# Reshaping a nanobody's interface with a DUF3806 protein

The target was a DUF3806 domain-containing protein from Mycobacteriales, and the binder was a 122-residue nanobody. All structures and binding effects described here were computed, and none was tested experimentally.

Target sequence: MRSARPRPCCNPATLTQWLADRNEPHGYTCDALAAIERRLDEALADEHLGPMLGTEIALLLGQVLIATIDGARWTVWPNEHPVIRIGHTDLDVTEISDTYLYRHGEAPTTIVNQYRFTDGK

Starting nanobody: QVQLVESGGGSAQPGGSLRLSCAVSGSTSNIAVMGWFRQAPGKQRELVARISVKDGSTNYADSVKGRFTISRDNGWNTVYLQSNSLKPEDSAVYYCNVVRKYSAWTPDEYYWGQGTQVTVSS

Structure prediction before any mutation:
């Protein structure tokens, strides 16, 4: 198993600046994820952020997991696909973001909370 | 590239109906989502409806739920918006939108039509 960060431009800088411009939480926190979730329709309609939103939410979710969940880290599946590993579970943050945006998937904050309150794995 | 041509706009009375169409042509591989947005003068563009190509699931703005229906033909060459029970606040320019997704880690490609005007009289 190889460990790698997503490439290129691995920070959700567009999303965090967009939140900052609106006086919302914009750190690597669940509060920032909740802010974009409340404003999702506005973000999807934004000509600059909208096209980036799938990637930017995936990056923010990954960084929040690392910041919040002990032992969470980036790792790489075969074909160089970055995921977040927590214990024995790999989270495909890009699939989570895509299903949330377009296919009624679980909200990123709900995903974080599933792991935040788990002891012992 | 993707080309989008909207049609079906026009004037309606309150309670009336219009059916918007968006013809989709060009490089249509990797289309993930098709949808409709609208923008009234002096307001921000807002999502109206979208449909996922992968599984056909739909999402609607609260303001149009139960009144508007997004659909498509079998080949995904045309996406429709059936707009029923029209209200004056539905008056806007309606834009077709297509999202192409090549990679999980690159920006999506948004494509927009020129827009079609919908006007519901007061």
């Amino acid at each position: 198993m190889r460990s790698a960060r997503p490439r290129p431009c691995c920070n959700p800088a567009t999303l965090t600046q967009w939140l900052a411009d609106r006086n919302e939480p914009h750190g690597y926190t669940c509060d920032a994820l909740a802010a974009i979730e409340r404003r999702l329709d506005e973000a999807l309609a934004d000509e600059h952020l909208g096209p980036m939103l799938g990637t930017e939410i995936a990056l923010l979710l990954g960084q929040v997991l690392i910041a919040t969940i002990d032992g969470a880290r980036w790792t790489v599946w075969p074909n160089e696909h970055p995921v977040i590993r927590i214990g024995h579970t790999d989270l495909d943050v890009t699939e989570i973001s895509d299903t949330y945006l377009y296919r009624h998937g679980e909200a990123p904050t709900t995903i974080v909370n599933q792991y935040r309150f788990t002891d012992g794995k | 590239q993707v080309q989008l041509v909207e049609s079906g706009g026009g004037s309606a009375q309150p309670g009336g109906s219009l059916r918007l169409s968006c013809a989709v042509s060009g490089s249509t591989s990797n289309i993930a989502v098709m949808g409709w947005f609208r923008q009234a003068p002096g307001k921000q563009r807002e999502l109206v409806a979208r449909i996922s190509v992968k599984d056909g699931s739909t999402n609607y703005a609260d303001s149009v739920k139960g009144r508007f229906t997004i659909s498509r033909d079998n080949g995904w060459n045309t996406v429709y918006l059936q707009s029923n029970s029209l209200k004056p606040e539905d008056s806007a320019v309606y834009y077709c939108n297509v999202v192409r997704k090549y990679s999980a880690w690159t920006p999506d490609e948004y494509y927009w039509g020129q827009g079609t005007q919908v006007t519901v009289s007061s």

Residues are numbered sequentially along each chain, rather than by an antibody convention.

In the starting model, the nanobody's CDR3 placed W105 among target residues including L59, W74, P82 and T94, while its D108 and Y110 hydrogen-bonded to the target's backbone. CDR1 and CDR2 met the target stretch from L101 to H104. The framework contributed too, with F37, R45 and L47 lying against the target helix that carries D41, L44 and A45. This design was the first running best.

## Variant 1: S52T + D108E

The binder's S52, in CDR2, grazed target Y102 and R103, while D108, in CDR3, rested on target P51 and shared a backbone hydrogen bond with it. Against the target, the S52T + D108E form was predicted to perform worse than the running best.

No reliable pose emerged, and the effects of the two changes could not be separated.

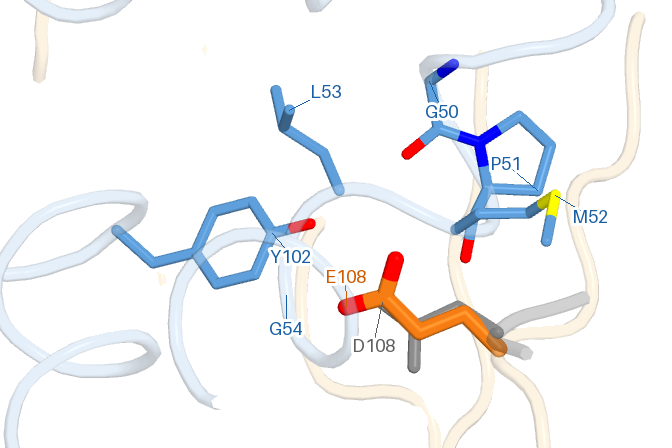
D108E near target P51 and Y102, with the old side chain gray, the new one orange and target residues blue. Dashes in these pictures mark polar contacts in a single prediction; the text follows the consensus of the predictions, so the two can differ.

## Variant 2: A104E

In CDR3, A104 touched target T94 and hydrogen-bonded through its backbone to target T55. As a variant of the running best, A104E was a weaker predicted binder.

Its placement was uncertain, but a long, charged side chain may fit poorly where a methyl group had sat.

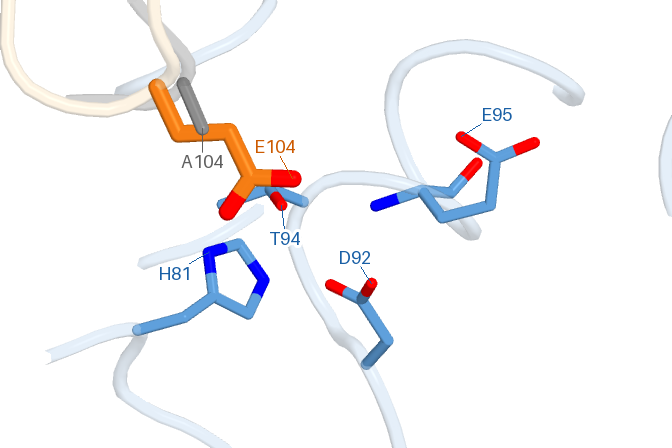
A104E beside target H81, D92, T94 and E95.

## Variant 3: R50H

R50, in CDR2, formed a hydrogen bond to the backbone of target L101. R50H was predicted to be highly favorable for binding and became the running best.

The histidine lay against target Y102, while the binder's K101 lost its contact with target D98. A compact, mostly neutral ring plausibly suited the tyrosine better than a flexible, charged arginine did.

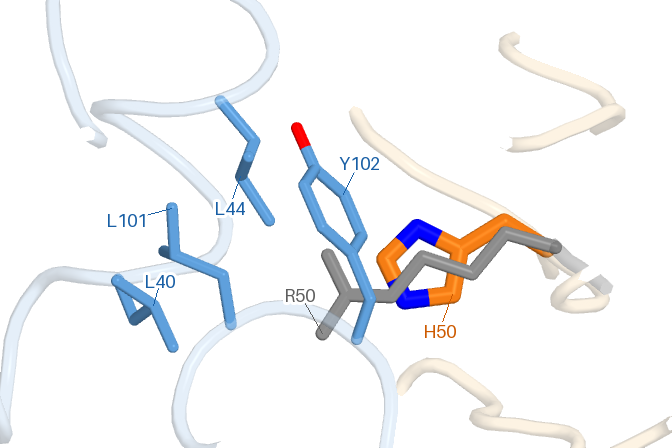
R50H with target L40, L44, L101 and Y102.

## Variant 4: S52Q + D108V

The binder's S52 now rested against target R103, and its D108 still held target P51. With S52Q + D108V, the modeled binder appeared to bind much less tightly.

It could not be placed with confidence, so no contacts showed which change was responsible.

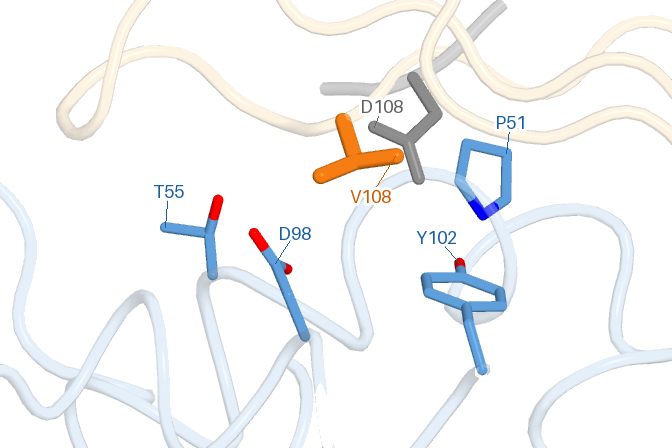
D108V with target P51, T55, D98 and Y102.

## Variant 5: S52D

This change replaced the small CDR2 serine touching target R103 with an acidic residue. With S52D introduced, the predicted affinity fell sharply.

The aspartate did form a salt bridge with target R103, and the binder's W105 gained contact with target P6, so the contacts did not explain the loss. Stripping water from a carboxylate may have cost more than the bridge returned.

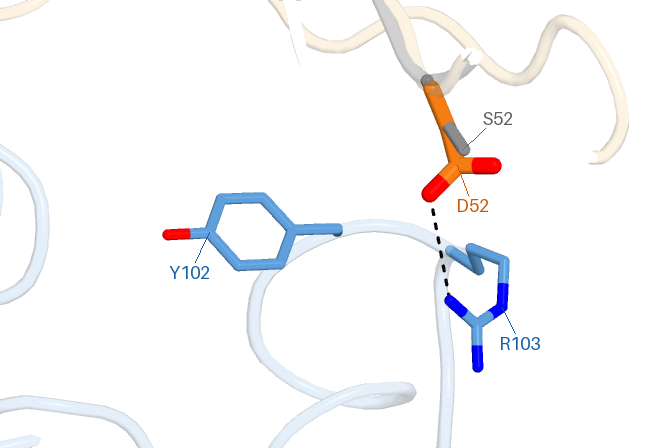
S52D beside target Y102 and R103.

## Variant 6: S57W

S57, another CDR2 serine, also leaned on target R103. The S57W form was computed to perform on a par with the running best and was not adopted.

The tryptophan reached both R103 and H104 of the target, but covering more surface brought no evident benefit here.

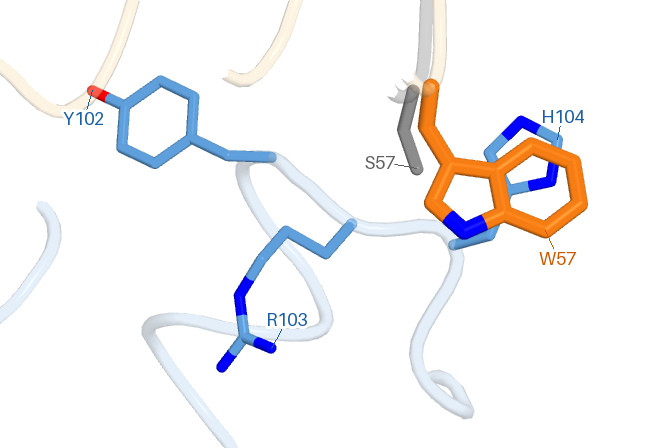
S57W with target Y102, R103 and H104.

## Variant 7: A104L

The binder's A104 still sat against target T94, its backbone bonded to target T55. A104L made a much weaker predicted binder than the running best.

Modeling gave no dependable pose. Because leucine is uncharged, its result alongside glutamate's suggested that bulk was a problem at this position.

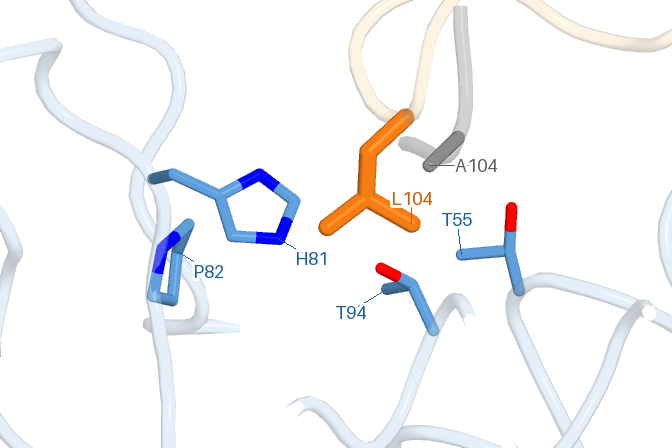
A104L among target T55, H81, P82 and T94.

## Variant 8: A104S

Here the same CDR3 alanine, touching target T55 and T94, gained only a hydroxyl group. A104S was predicted to be unfavorable for binding.

Serine preserved both contacts. Size therefore seemed only part of the story, and the site may also prefer a nonpolar side chain.

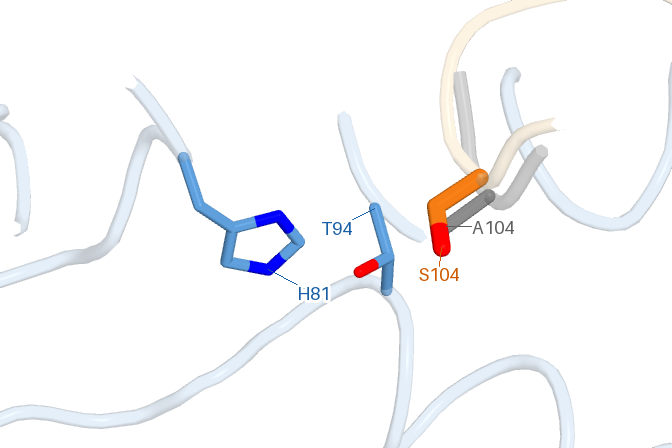
A104S next to target H81 and T94.

## Variant 9: S57W + A104P

These changes involved the binder's S57, against target R103, and its A104, against target T55 and T94. With S57W + A104P, the modeled binder appeared to bind more tightly, and both changes joined R50H in the running best.

The tryptophan again spanned target R103 and H104. The proline retained alanine's contacts and added target H81. Since S57W alone had been neutral, the gain probably came from proline, either alone or in concert with tryptophan. Its compact ring offers nonpolar surface and may have steadied the loop.

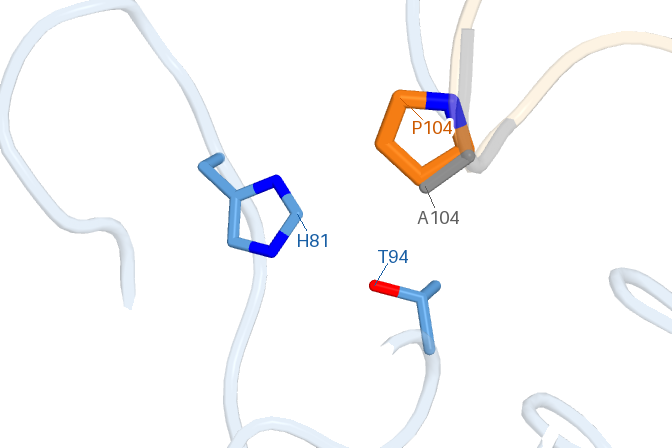
A104P next to target H81 and T94.

## Variant 10: S52Q

The binder's S52 remained in contact with target R103. With S52Q introduced on its own, the predicted affinity dropped steeply.

No trustworthy pose was found. Every variant replacing this serine had used a larger residue and fared worse, suggesting little spare room.

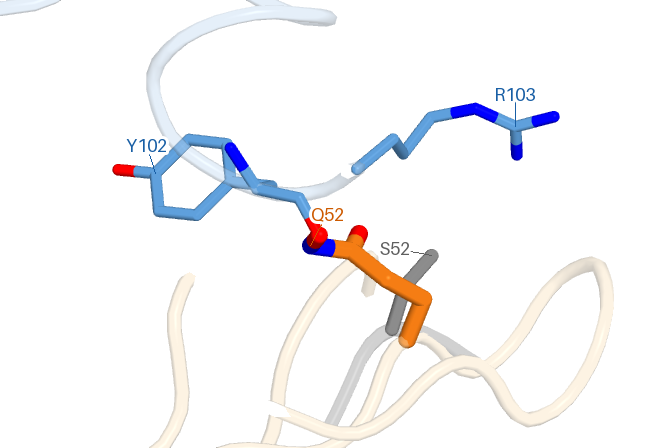
S52Q beside target Y102 and R103.

## Variant 11: P104V

P104, in CDR3, touched target H81 and T94 and kept the backbone bond to target T55. Against the target, the P104V form was predicted to perform far worse than the running best.

Valine held on to target T55 and T94 but exchanged H81 for P82. Next door, the binder's W105 lost target W74, V93 and T94 and picked up R7. Swapping the ring for a branched side chain apparently unseated the neighboring tryptophan.

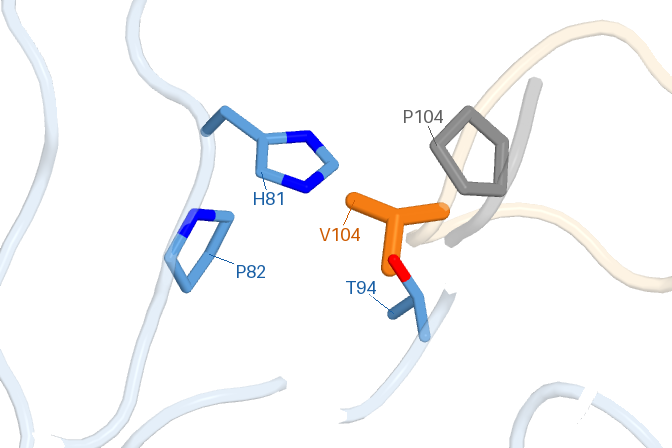
P104V with target H81, P82 and T94.

## Variant 12: V33I

V33, in CDR1, lay against target Y102. As a variant of the running best, V33I was a weaker binder in the predictions.

Isoleucine touched the same tyrosine and found no new partner. The contacts left the decline unexplained.

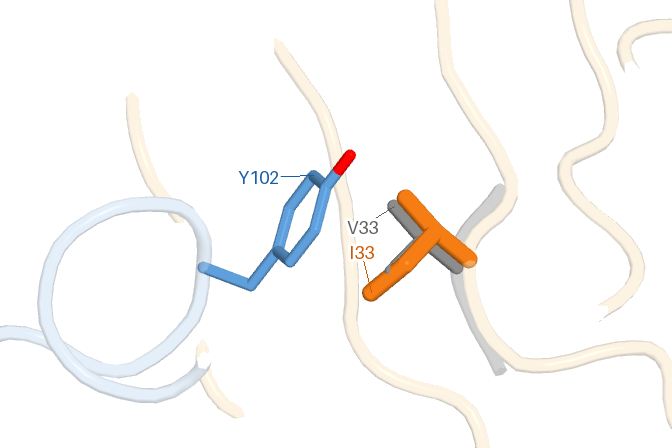
V33I beside target Y102.

## Variant 13: D108A

The binder's D108 rested on target P51, and their hydrogen bond involved only backbone atoms. D108A was predicted to be strongly favorable for binding and was carried into the running best.

Alanine kept both interactions, while contacts elsewhere reorganized around target Y102. The binder's A32 and V99 now touched that tyrosine, and its S52 hydrogen-bonded to the tyrosine's backbone. In exchange, binder H50 left Y102, and binder S52 and D55 left target R103. Removing a charge that had no salt-bridge partner may have let the loops settle more closely.

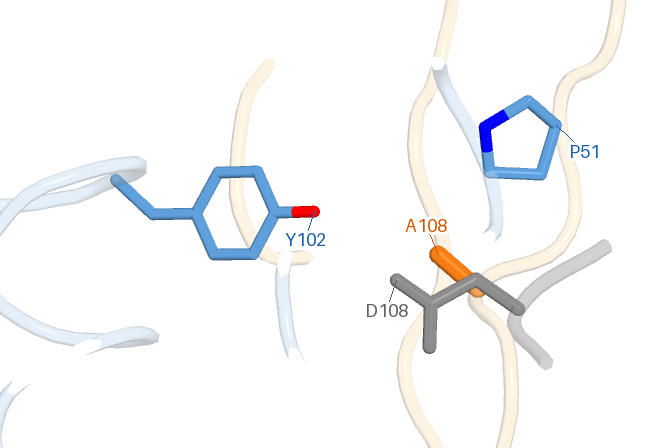
D108A with target P51 and Y102.

## Variant 14: Y110R

Y110, in CDR3, lay across target G50 and P51 and hydrogen-bonded to the backbone of target L44. With Y110R, the modeled binder appeared to bind far less tightly.

The pose was too uncertain to interpret. Arginine can donate hydrogen bonds, but it probably could not replace an aromatic ring against a glycine and proline surface.

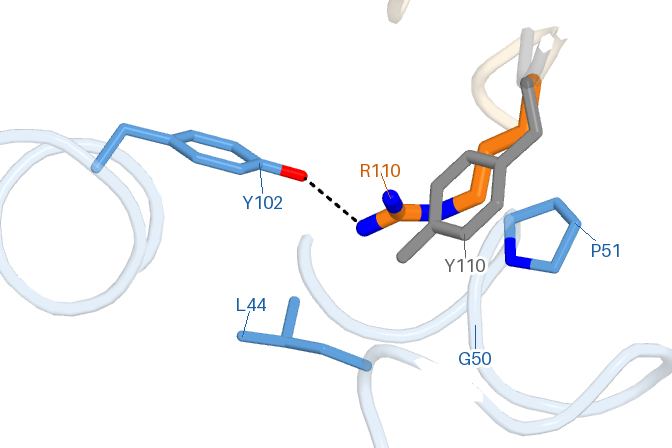
Y110R with target L44, G50, P51 and Y102.

## Variant 15: W57L

The binder's W57 covered target R103 and H104 and by now also hydrogen-bonded to that histidine. With W57L introduced, the computed affinity fell substantially.

Leucine reached only target R103, and the nanobody shifted. Its A32 and S52 lost their hold on target Y102, and its L47 parted from target D41. Although neutral when first tried, the tryptophan seemed to help maintain this design's orientation.

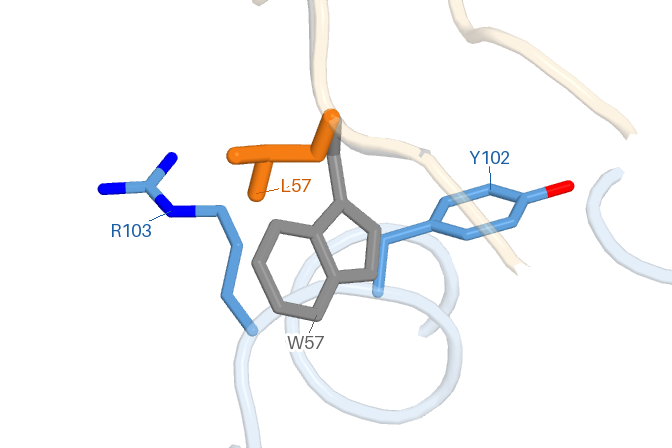
W57L near target Y102 and R103.

## Variant 16: K101R

In the running best, CDR3 residue K101 formed a salt bridge with target D98. The K101R form was predicted to perform worse against the target.

Arginine kept the bridge, but surrounding contacts changed. Binder P104 gained a backbone bond to target T55, and binder P107 met target P51 and M52. Meanwhile, the binder's S52, P104 and W105 lost contacts with target Y102, H81 and A58, respectively. Accommodating the larger charged group may have disturbed the fit.

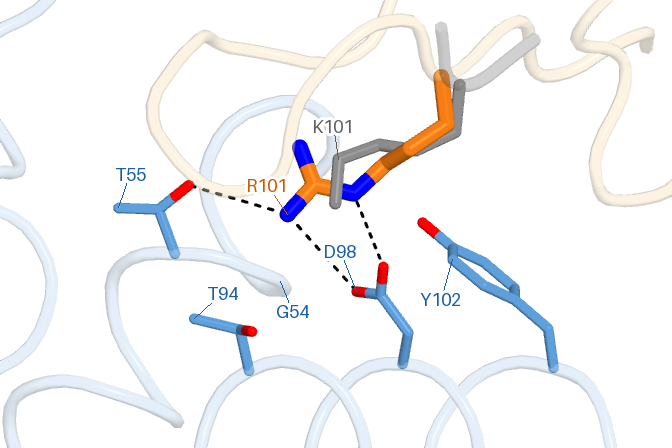
K101R with target T55, T94, D98 and Y102.

## Variant 17: W57T + A108M

The binder's W57 engaged target R103 and H104, while its A108 held target P51. As a variant of the running best, W57T + A108M was a far weaker predicted binder.

Threonine touched both of tryptophan's partners but lacked the hydrogen bond. Methionine kept target P51 and extended to Y102. The binder moved, and its A32, S52 and V99 all lost that tyrosine. Reduced support from CDR2, crowding by methionine, or both could have been responsible.

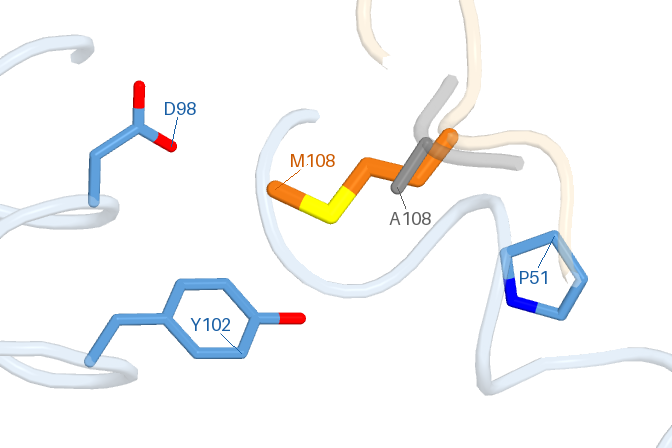
A108M with target P51, D98 and Y102.

## Variant 18: T58Y

T58, in CDR2, had no consistent target contact in the running best. T58Y was computed to be unfavorable for binding.

The new residue's backbone bonded to target H104, and the binder's D55 and K101 gained packing against target R103 and D98, respectively. However, binder A32 and S52 lost target Y102, which may have outweighed those additions.

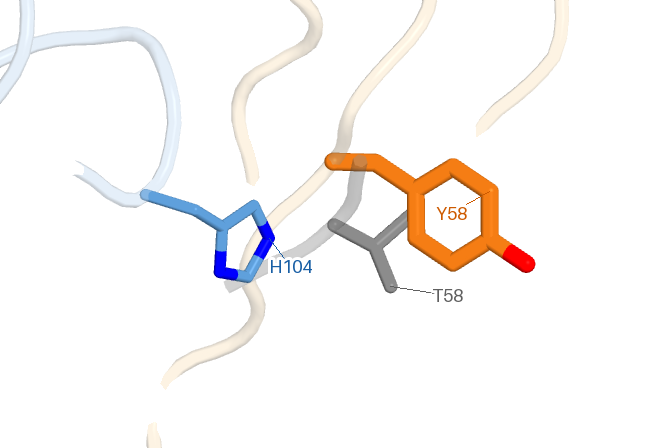
T58Y beside target H104.

## The best design and what the target favors

The best design was R50H + S57W + A104P + D108A. It had a confidently modeled interface and was predicted to bind far better than the starting nanobody.

Final sequence: QVQLVESGGGSAQPGGSLRLSCAVSGSTSNIAVMGWFRQAPGKQRELVAHISVKDGWTNYADSVKGRFTISRDNGWNTVYLQSNSLKPEDSAVYYCNVVRKYSPWTPAEYYWGQGTQVTVSS

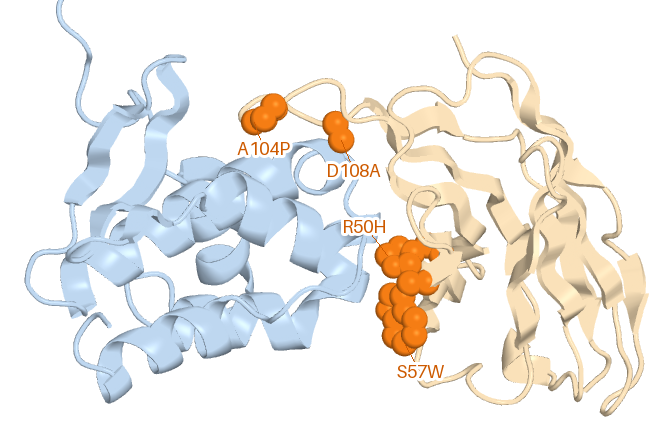
The final complex, with the target pale blue, the binder pale orange and the side chains changed from the start as orange spheres.

The predictions favored a binder that gathered around target Y102, using A32, V33 and V99 for packing and a small S52 for a hydrogen bond. Nearby, they preferred histidine to arginine at binder position 50 and, in the improved design, a broad tryptophan at 57 across target R103 and H104.

In CDR3, the favored arrangement had lysine at 101 opposite target D98, proline at 104, and W105 seated in the largely hydrophobic patch around target L59, W74 and P82. A small, neutral alanine at binder position 108 and an aromatic tyrosine at 110 held the region around target P51, while framework F37, R45 and L47 rested on the adjacent helix.

The predictions argued against enlarging binder positions 33, 52, 58 or 101, putting long, branched or polar residues at 104, and replacing W57 with leucine or Y110 with arginine. An added salt bridge or hydrogen bond did not guarantee better predicted binding, and several weaker variants gained local contacts while losing their grip on target Y102.